Tuning a minibinder against an I42 family protease inhibitor

The starting design is a 69-residue minibinder that lays its first helix and second strand against a protease inhibitor I42 family protein from Desulfovibrionaceae.

Target sequence: MLFCNGCGMFGLGGPGDVVEQLGYGDKSARVTLEPGETLRLVVRDPGDGGYVFSGTVFDPKVLDLIKVYDEDPETAMLGDFGARHFIFRALRGGETDVVIKIERPGQTPEEYQRQPVTVE

Starting design: EIRLVMKFPEPLSDEEEEEAGELGSRMLRPYMEEDAPYFVNLEFEPKRDENGNPYYEMTLIARKLPPPQ

Predicted structure:
Amino acid sequence: MLFCNGCGMFGLGGPGDVVEQLGYGDKSARVTLEPGETLRLVVRDPGDGGYVFSGTVFDPKVLDLIKVYDEDPETAMLGDFGARHFIFRALRGGETDVVIKIERPGQTPEEYQRQPVTVE
Amino acid sequence: EIRLVMKFPEPLSDEEEEEAGELGSRMLRPYMEEDAPYFVNLEFEPKRDENGNPYYEMTLIARKLPPPQ
Repeated sequence: MLFCNGCGMFGLGGPGDVVEQLGYGDKSARVTLEPGETLRLVVRDPGDGGYVFSGTVFDPKVLDLIKVYDEDPETAMLGDFGARHFIFRALRGGETDVVIKIERPGQTPEEYQRQPVTVE
Repeated sequence: EIRLVMKFPEPLSDEEEEEAGELGSRMLRPYMEEDAPYFVNLEFEPKRDENGNPYYEMTLIARKLPPPQ
């Protein structure tokens, strides 16, 4: 009887299992995934100005958005408002951009960050 | 404009949240058009009912975007 609750051999910890992309909005090198792999897209909170995250845009036949959570700013440098983590699962071969949208309440959402993704 | 709400009597573990999100996405996928971009928002939130009883709610929204210009 085995009670190992951690990862087996590295669990899902291989380079292809979780791909992290820090989203500062200035470098969006194409990320390549295999079906079943996970992308963690870390997107810095837009900060002041009244903007909040409004959602994401992507092709749902290529990627699946399976989890969203926020990271608090308290451990951060001056001017850090935290980050939101978007967890995607690659579903099938194809290409899509993942566009992170922000908005001021009552206004049209606008593009904040764009991450090109290929699944092969 | 597809909206899915799931309610749970107790907070979910990290693994349970992923499973719920995967299930929600799987339930929505047959209603989505192939090769079309969608606006998607997924939230988990602790809430209380009218009697003050706590519960945990997942909301998944998917909306087809207008045709490209």

The binder's helix forms salt bridges with target Asp64, Lys67 and Arg89, while its strand makes backbone hydrogen bonds with target Thr56 and Phe58. Every structure and binding outcome here is computed, and nothing has been measured. Each candidate is built from the best design so far and compared with it. All mutations are in the binder.

Problem: What does p.Asp35Leu do in the loop before the second strand?

Solution: Predicted binding is reduced. Asp35 sits near target Asp59, so removing its charge might seem useful, but the candidate has no reliable placement on the target. Relieving a repulsion is not enough here, and the starting design stays.

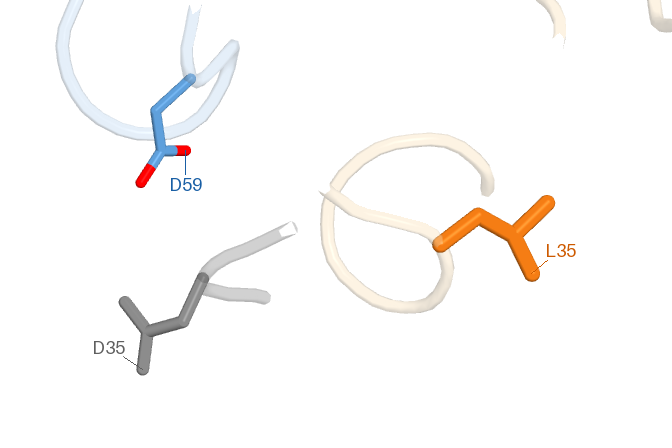
p.Asp35Leu overlaid on the earlier pose near target Asp59, with the old side chain gray, the new one orange and target residues blue. Each close-up shows one of several predicted models, with close polar atoms joined by dashes; the text goes by what most predictions agree on, which may be fewer bonds.

Problem: How do the loop mutations p.Ala36Glu and p.Leu65Met fare together?

Solution: Predicted binding is essentially unchanged. Glu36, like alanine, only grazes target residues 58 to 60, and Met65 keeps leucine's hydrophobic contact with target Val57. Binder Glu18 gains contact with target Lys67, but neither mutation is kept.

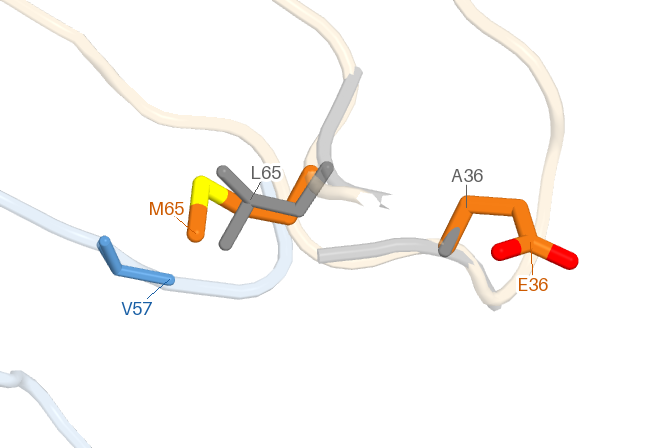
p.Ala36Glu and p.Leu65Met, with target Val57.

Problem: What about p.Leu42Tyr on the second strand?

Solution: It is expected to hurt. Leu42 nestles against target Leu65, Ile66 and Lys67, whereas the tyrosine version cannot be placed with confidence. A larger, rigid ring probably fits this spot poorly, so leucine stays.

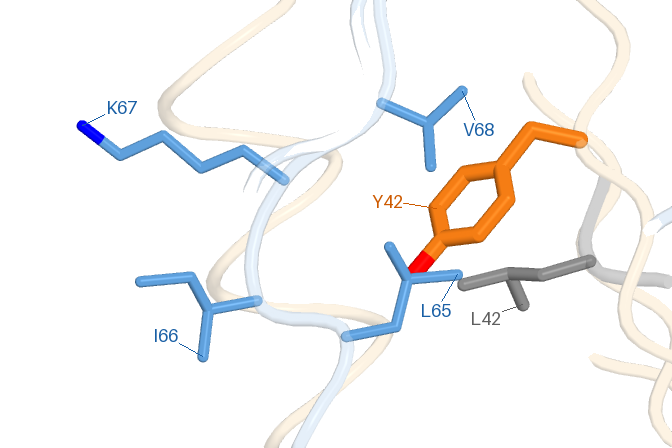
p.Leu42Tyr beside target Leu65, Ile66, Lys67 and Val68.

Problem: What happens with p.Phe39Asn on the same strand?

Solution: It comes out far ahead in the prediction. Phe39 lies across target Ser54, Gly55, Val57 and Lys101. Asn39 keeps the Gly55 and Val57 contacts and hydrogen-bonds to the backbone of target Thr56. Elsewhere, binder Glu17 gains a salt bridge with target Lys67, binder Asp35 no longer crowds target Asp59, and binder Tyr38 loses its backbone bond to target Phe58. Shedding the bulky ring may let the whole binder settle differently. This becomes the best design so far.

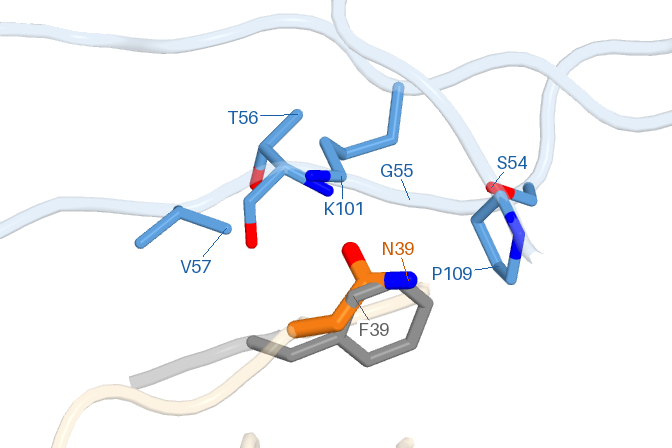
p.Phe39Asn with target Ser54 to Val57, Lys101 and Pro109.

Problem: Does p.Pro37Leu, just before the strand, make a difference?

Solution: Predicted binding holds about level. Leucine rests against target Val57, which proline only brushes, but the added hydrophobic contact brings no clear benefit. Proline is retained.

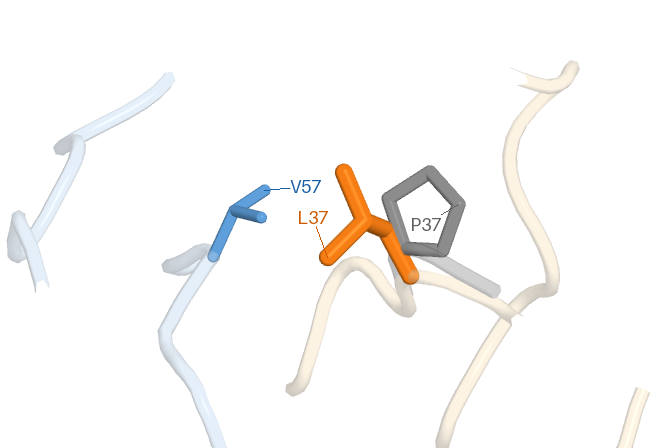
p.Pro37Leu beside target Val57.

Problem: How does p.Leu65Glu, near the binder's C terminus, compare?

Solution: It falls behind in the prediction. Glu65 still touches target Val57 and adds a salt bridge with target Lys101, while binder Tyr38 regains its backbone bond. These gains do not explain the result. Since leucine and methionine both serve, a charge beside valine may be costly. Leucine stays.

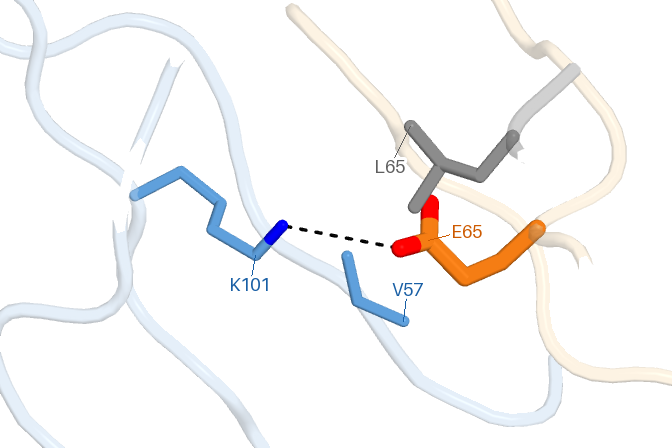
p.Leu65Glu with target Val57 and Lys101.

Problem: What follows from p.Met32Glu, in the loop after the first helix?

Solution: Predicted binding is sharply reduced. Met32 leans on target Pro60, and with glutamate the model finds no convincing arrangement. A carboxylate is probably a poor partner for proline's nonpolar ring, so the mutation is dropped.

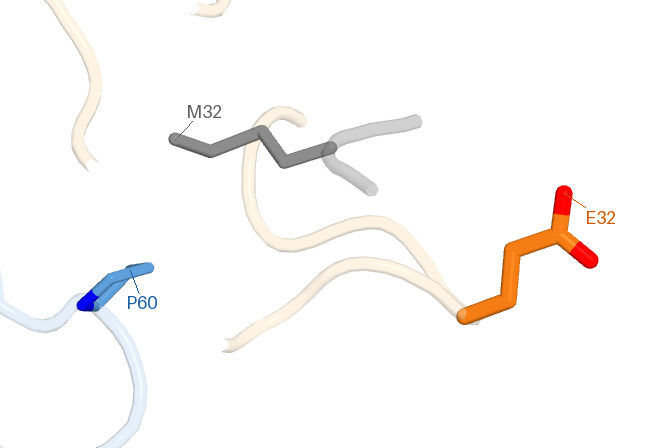
p.Met32Glu overlaid on the earlier pose beside target Pro60.

Problem: How does the first helix respond to p.Glu17Pro?

Solution: The mutation is expected to hurt badly. Glu17 lies against target Lys67 and pairs with its charge, while the proline candidate has no dependable pose. Proline removes the charge and lacks the backbone NH used in helical hydrogen bonding, and either could matter. Glutamate stays.

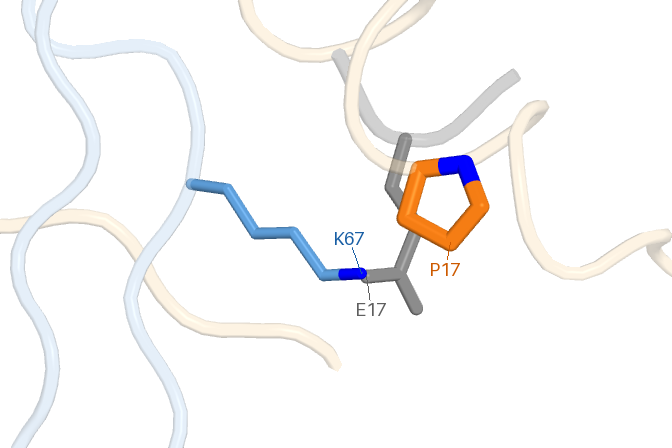
p.Glu17Pro beside target Lys67.

Problem: What do p.Asp14Asn in the helix and p.Asn39Asp in the strand do together?

Solution: The pair comes out far behind in the prediction. Asp14 forms a salt bridge with target Lys67, and Asn39 bonds to the target Thr56 backbone. The swaps remove the first charge and the second residue's hydrogen-bond donor, and the docking becomes uncertain. Either could be responsible, and both are discarded.

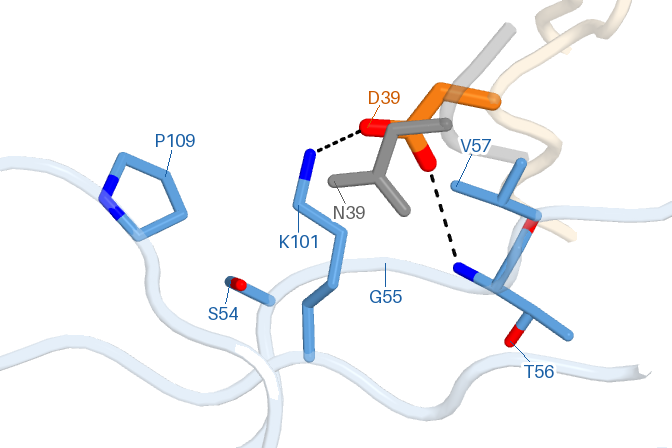
p.Asn39Asp with target Ser54 to Val57, Lys101 and Pro109.

Problem: What about the strand neighbours p.Asn39Gln and p.Val40Leu?

Solution: Predicted binding drops steeply. Val40 pairs with target Thr56 through its backbone and touches target Phe58, right beside the Asn39 hydrogen bond. With both side chains lengthened, no trustworthy complex emerges. Crowding is possible, but the mutations cannot be judged separately and neither is kept.

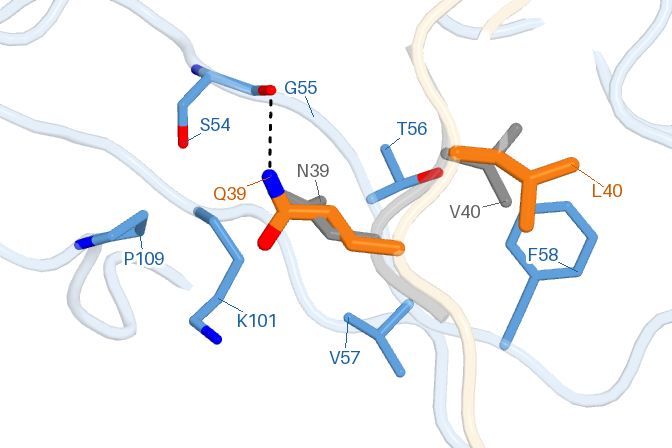
p.Asn39Gln and p.Val40Leu with target Ser54 to Phe58, Lys101 and Pro109.

Problem: How does p.Glu17Pro fare alongside p.Val40Ile?

Solution: Predicted binding is greatly reduced. Ile40 preserves valine's contacts with target Thr56 and Phe58. Pro17 still touches target Lys67, but the salt bridges to it from binder positions 14 and 17 disappear, as does binder Arg29's hydrogen bond to target Pro60. Proline alone is already very costly, so this says little about isoleucine. Neither carries forward.

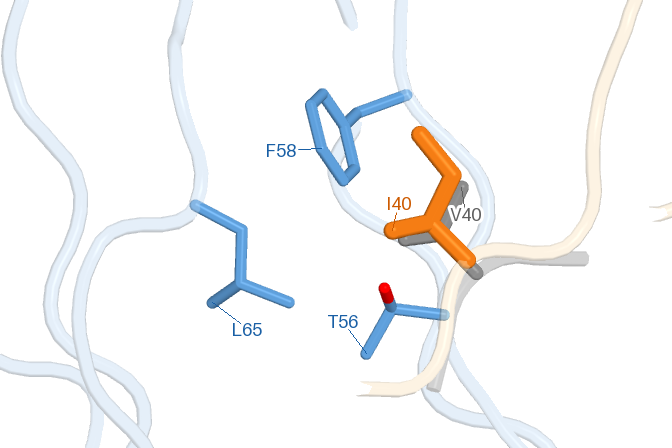
p.Val40Ile with target Thr56, Phe58 and Leu65.

Problem: What is the effect of p.Tyr38Leu on the second strand?

Solution: It lands far behind in the prediction. Tyr38 now only skims target residues 56 to 58, yet the leucine version has no credible placement. The contacts do not explain this, though the ring may support the binder's own fold. Tyrosine stays.

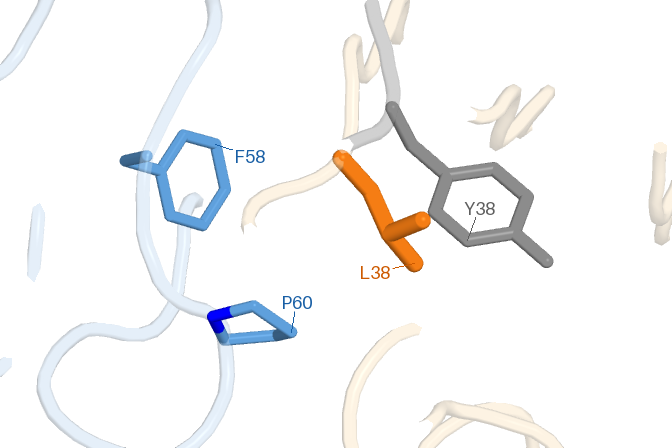
p.Tyr38Leu near target Phe58 and Pro60.

Problem: What does shortening a helix side chain with p.Glu18Asp do?

Solution: It is expected to hurt. Glu18 lies along target Ile66 and Lys67 and reaches target Arg89 for a salt bridge. Asp18 pairs with Lys67 instead, giving up the other contacts, and binder Leu42 and Leu65 lose packing despite small gains elsewhere. Reach seems to matter as well as charge, so glutamate remains.

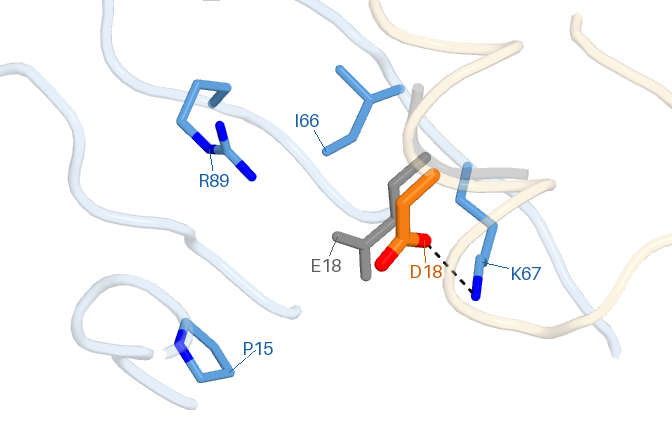
p.Glu18Asp with target Pro15, Ile66, Lys67 and Arg89.

Problem: How does p.Ser25Met, farther along the helix, compare?

Solution: Predicted binding is improved. Ser25 touches target Asp64 and hydrogen-bonds to the backbone of target Leu65. Methionine gives up that bond but fits against target Phe58, Asp64 and Leu65, and binder Asn39 gains a bond to the target Ser54 backbone. Covering the hydrophobic patch probably outweighs the lost polar contact. Met25 joins the best design so far.

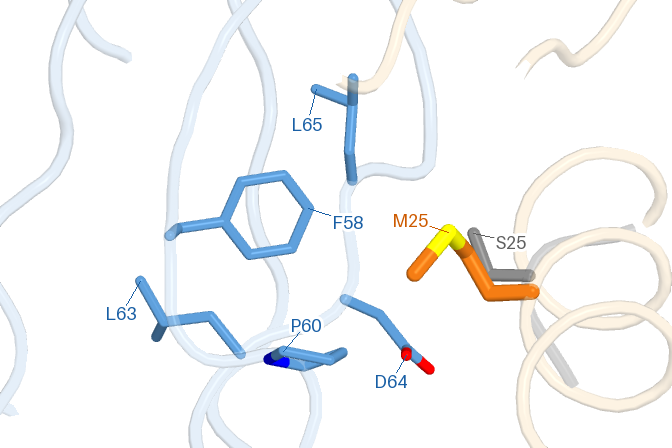
p.Ser25Met with target Phe58, Pro60 and Leu63 to Leu65.

Problem: What comes of p.Leu23Glu in the helix with p.Asn41Glu in the strand?

Solution: Predicted binding stays about the same. Position 23 has no lasting target contact with either residue, and position 41 merely trades target Gly55 for Ser54. Neither new charge finds a partner on the target, and the pair is not adopted.

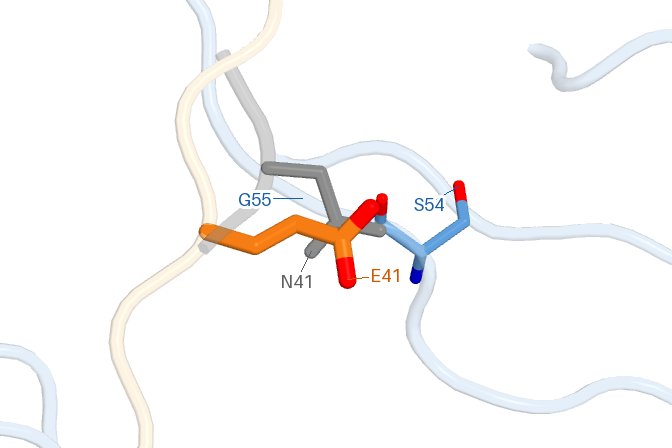
p.Asn41Glu beside target Ser54 and Gly55.

Problem: How do p.Asp35Asn in the loop and p.Val40Ala in the strand fare?

Solution: They come out behind in the prediction. Position 35 loses a glancing contact with target Lys61. Ala40 keeps the bonds to target Thr56 and still touches Phe58, while contacts at binder positions 39 and 41 shift. Alanine buries less surface and favors strands less than valine, but either mutation could be the cause. Both are set aside.

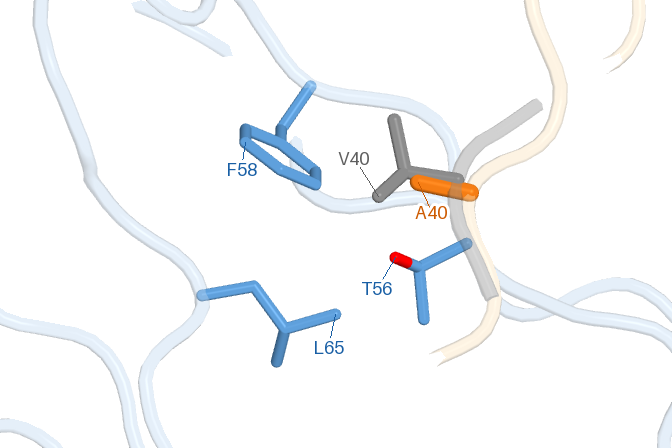
p.Val40Ala with target Thr56, Phe58 and Leu65.

Problem: What happens when p.Glu19Arg in the helix accompanies p.Asn39Leu?

Solution: The pair is expected to help. Position 19 makes no persistent target contact before or after. Leu39 exchanges asparagine's hydrogen bonds for packing across target Ser54, Gly55, Thr56, Lys101 and Pro109. Binder Asn41 picks up a bond to the target Ser54 backbone, while binder Val40 loses one of its bonds to target Thr56. Leucine may fill this site without phenylalanine's bulk, but its effect is not isolated from that of Arg19. Both are kept.

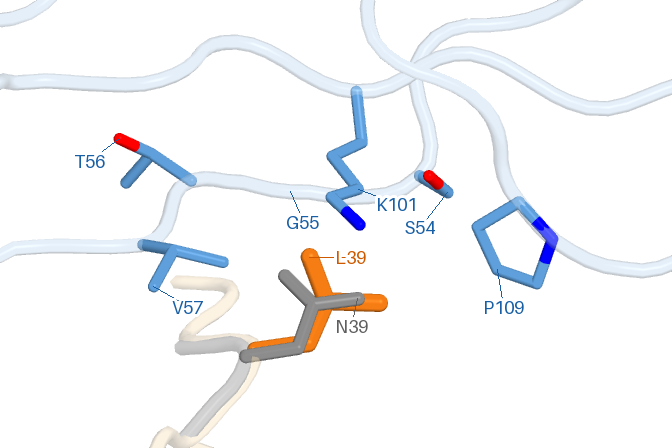
p.Asn39Leu with target Ser54 to Val57, Lys101 and Pro109.

That last candidate is the best overall. It differs from the start by p.Glu19Arg, p.Ser25Met and p.Phe39Leu, and it comes out far ahead in the prediction, with a confidently modelled interface.

Final design: EIRLVMKFPEPLSDEEEERAGELGMRMLRPYMEEDAPYLVNLEFEPKRDENGNPYYEMTLIARKLPPPQ

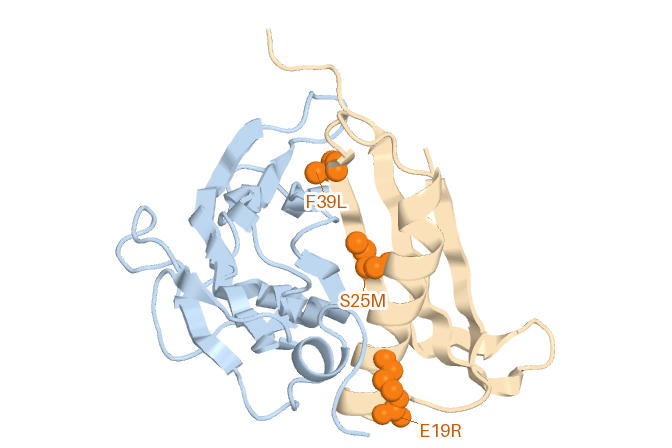
The final complex, with the target pale blue, the binder pale orange and side chains that differ from the start as orange spheres.

So what does this target want? The predictions favor a helix with acidic residues at binder positions 14 and 17 facing target Lys67, and full-length glutamates at 18 and 22 crossing target Ile66 to reach Arg89. Binder Arg29 pairs with target Asp64. Hydrophobic contacts come from binder Met25 against target Phe58 and Leu65, Met32 against target Pro60, and leucine or methionine at 65 near target Val57.

On the binder's strand, the predictions favor keeping Tyr38, Val40 for backbone pairing with target Thr56, and Leu42 against target residues 65 to 68. Position 39 does best with a medium-sized, uncharged side chain: asparagine, or leucine as tested alongside Arg19. They disfavor aromatic rings at 39 and 42, proline at 17, aspartate at 18, leucine at 35 or 38, and glutamate at 32 or 65, even where it adds a salt bridge.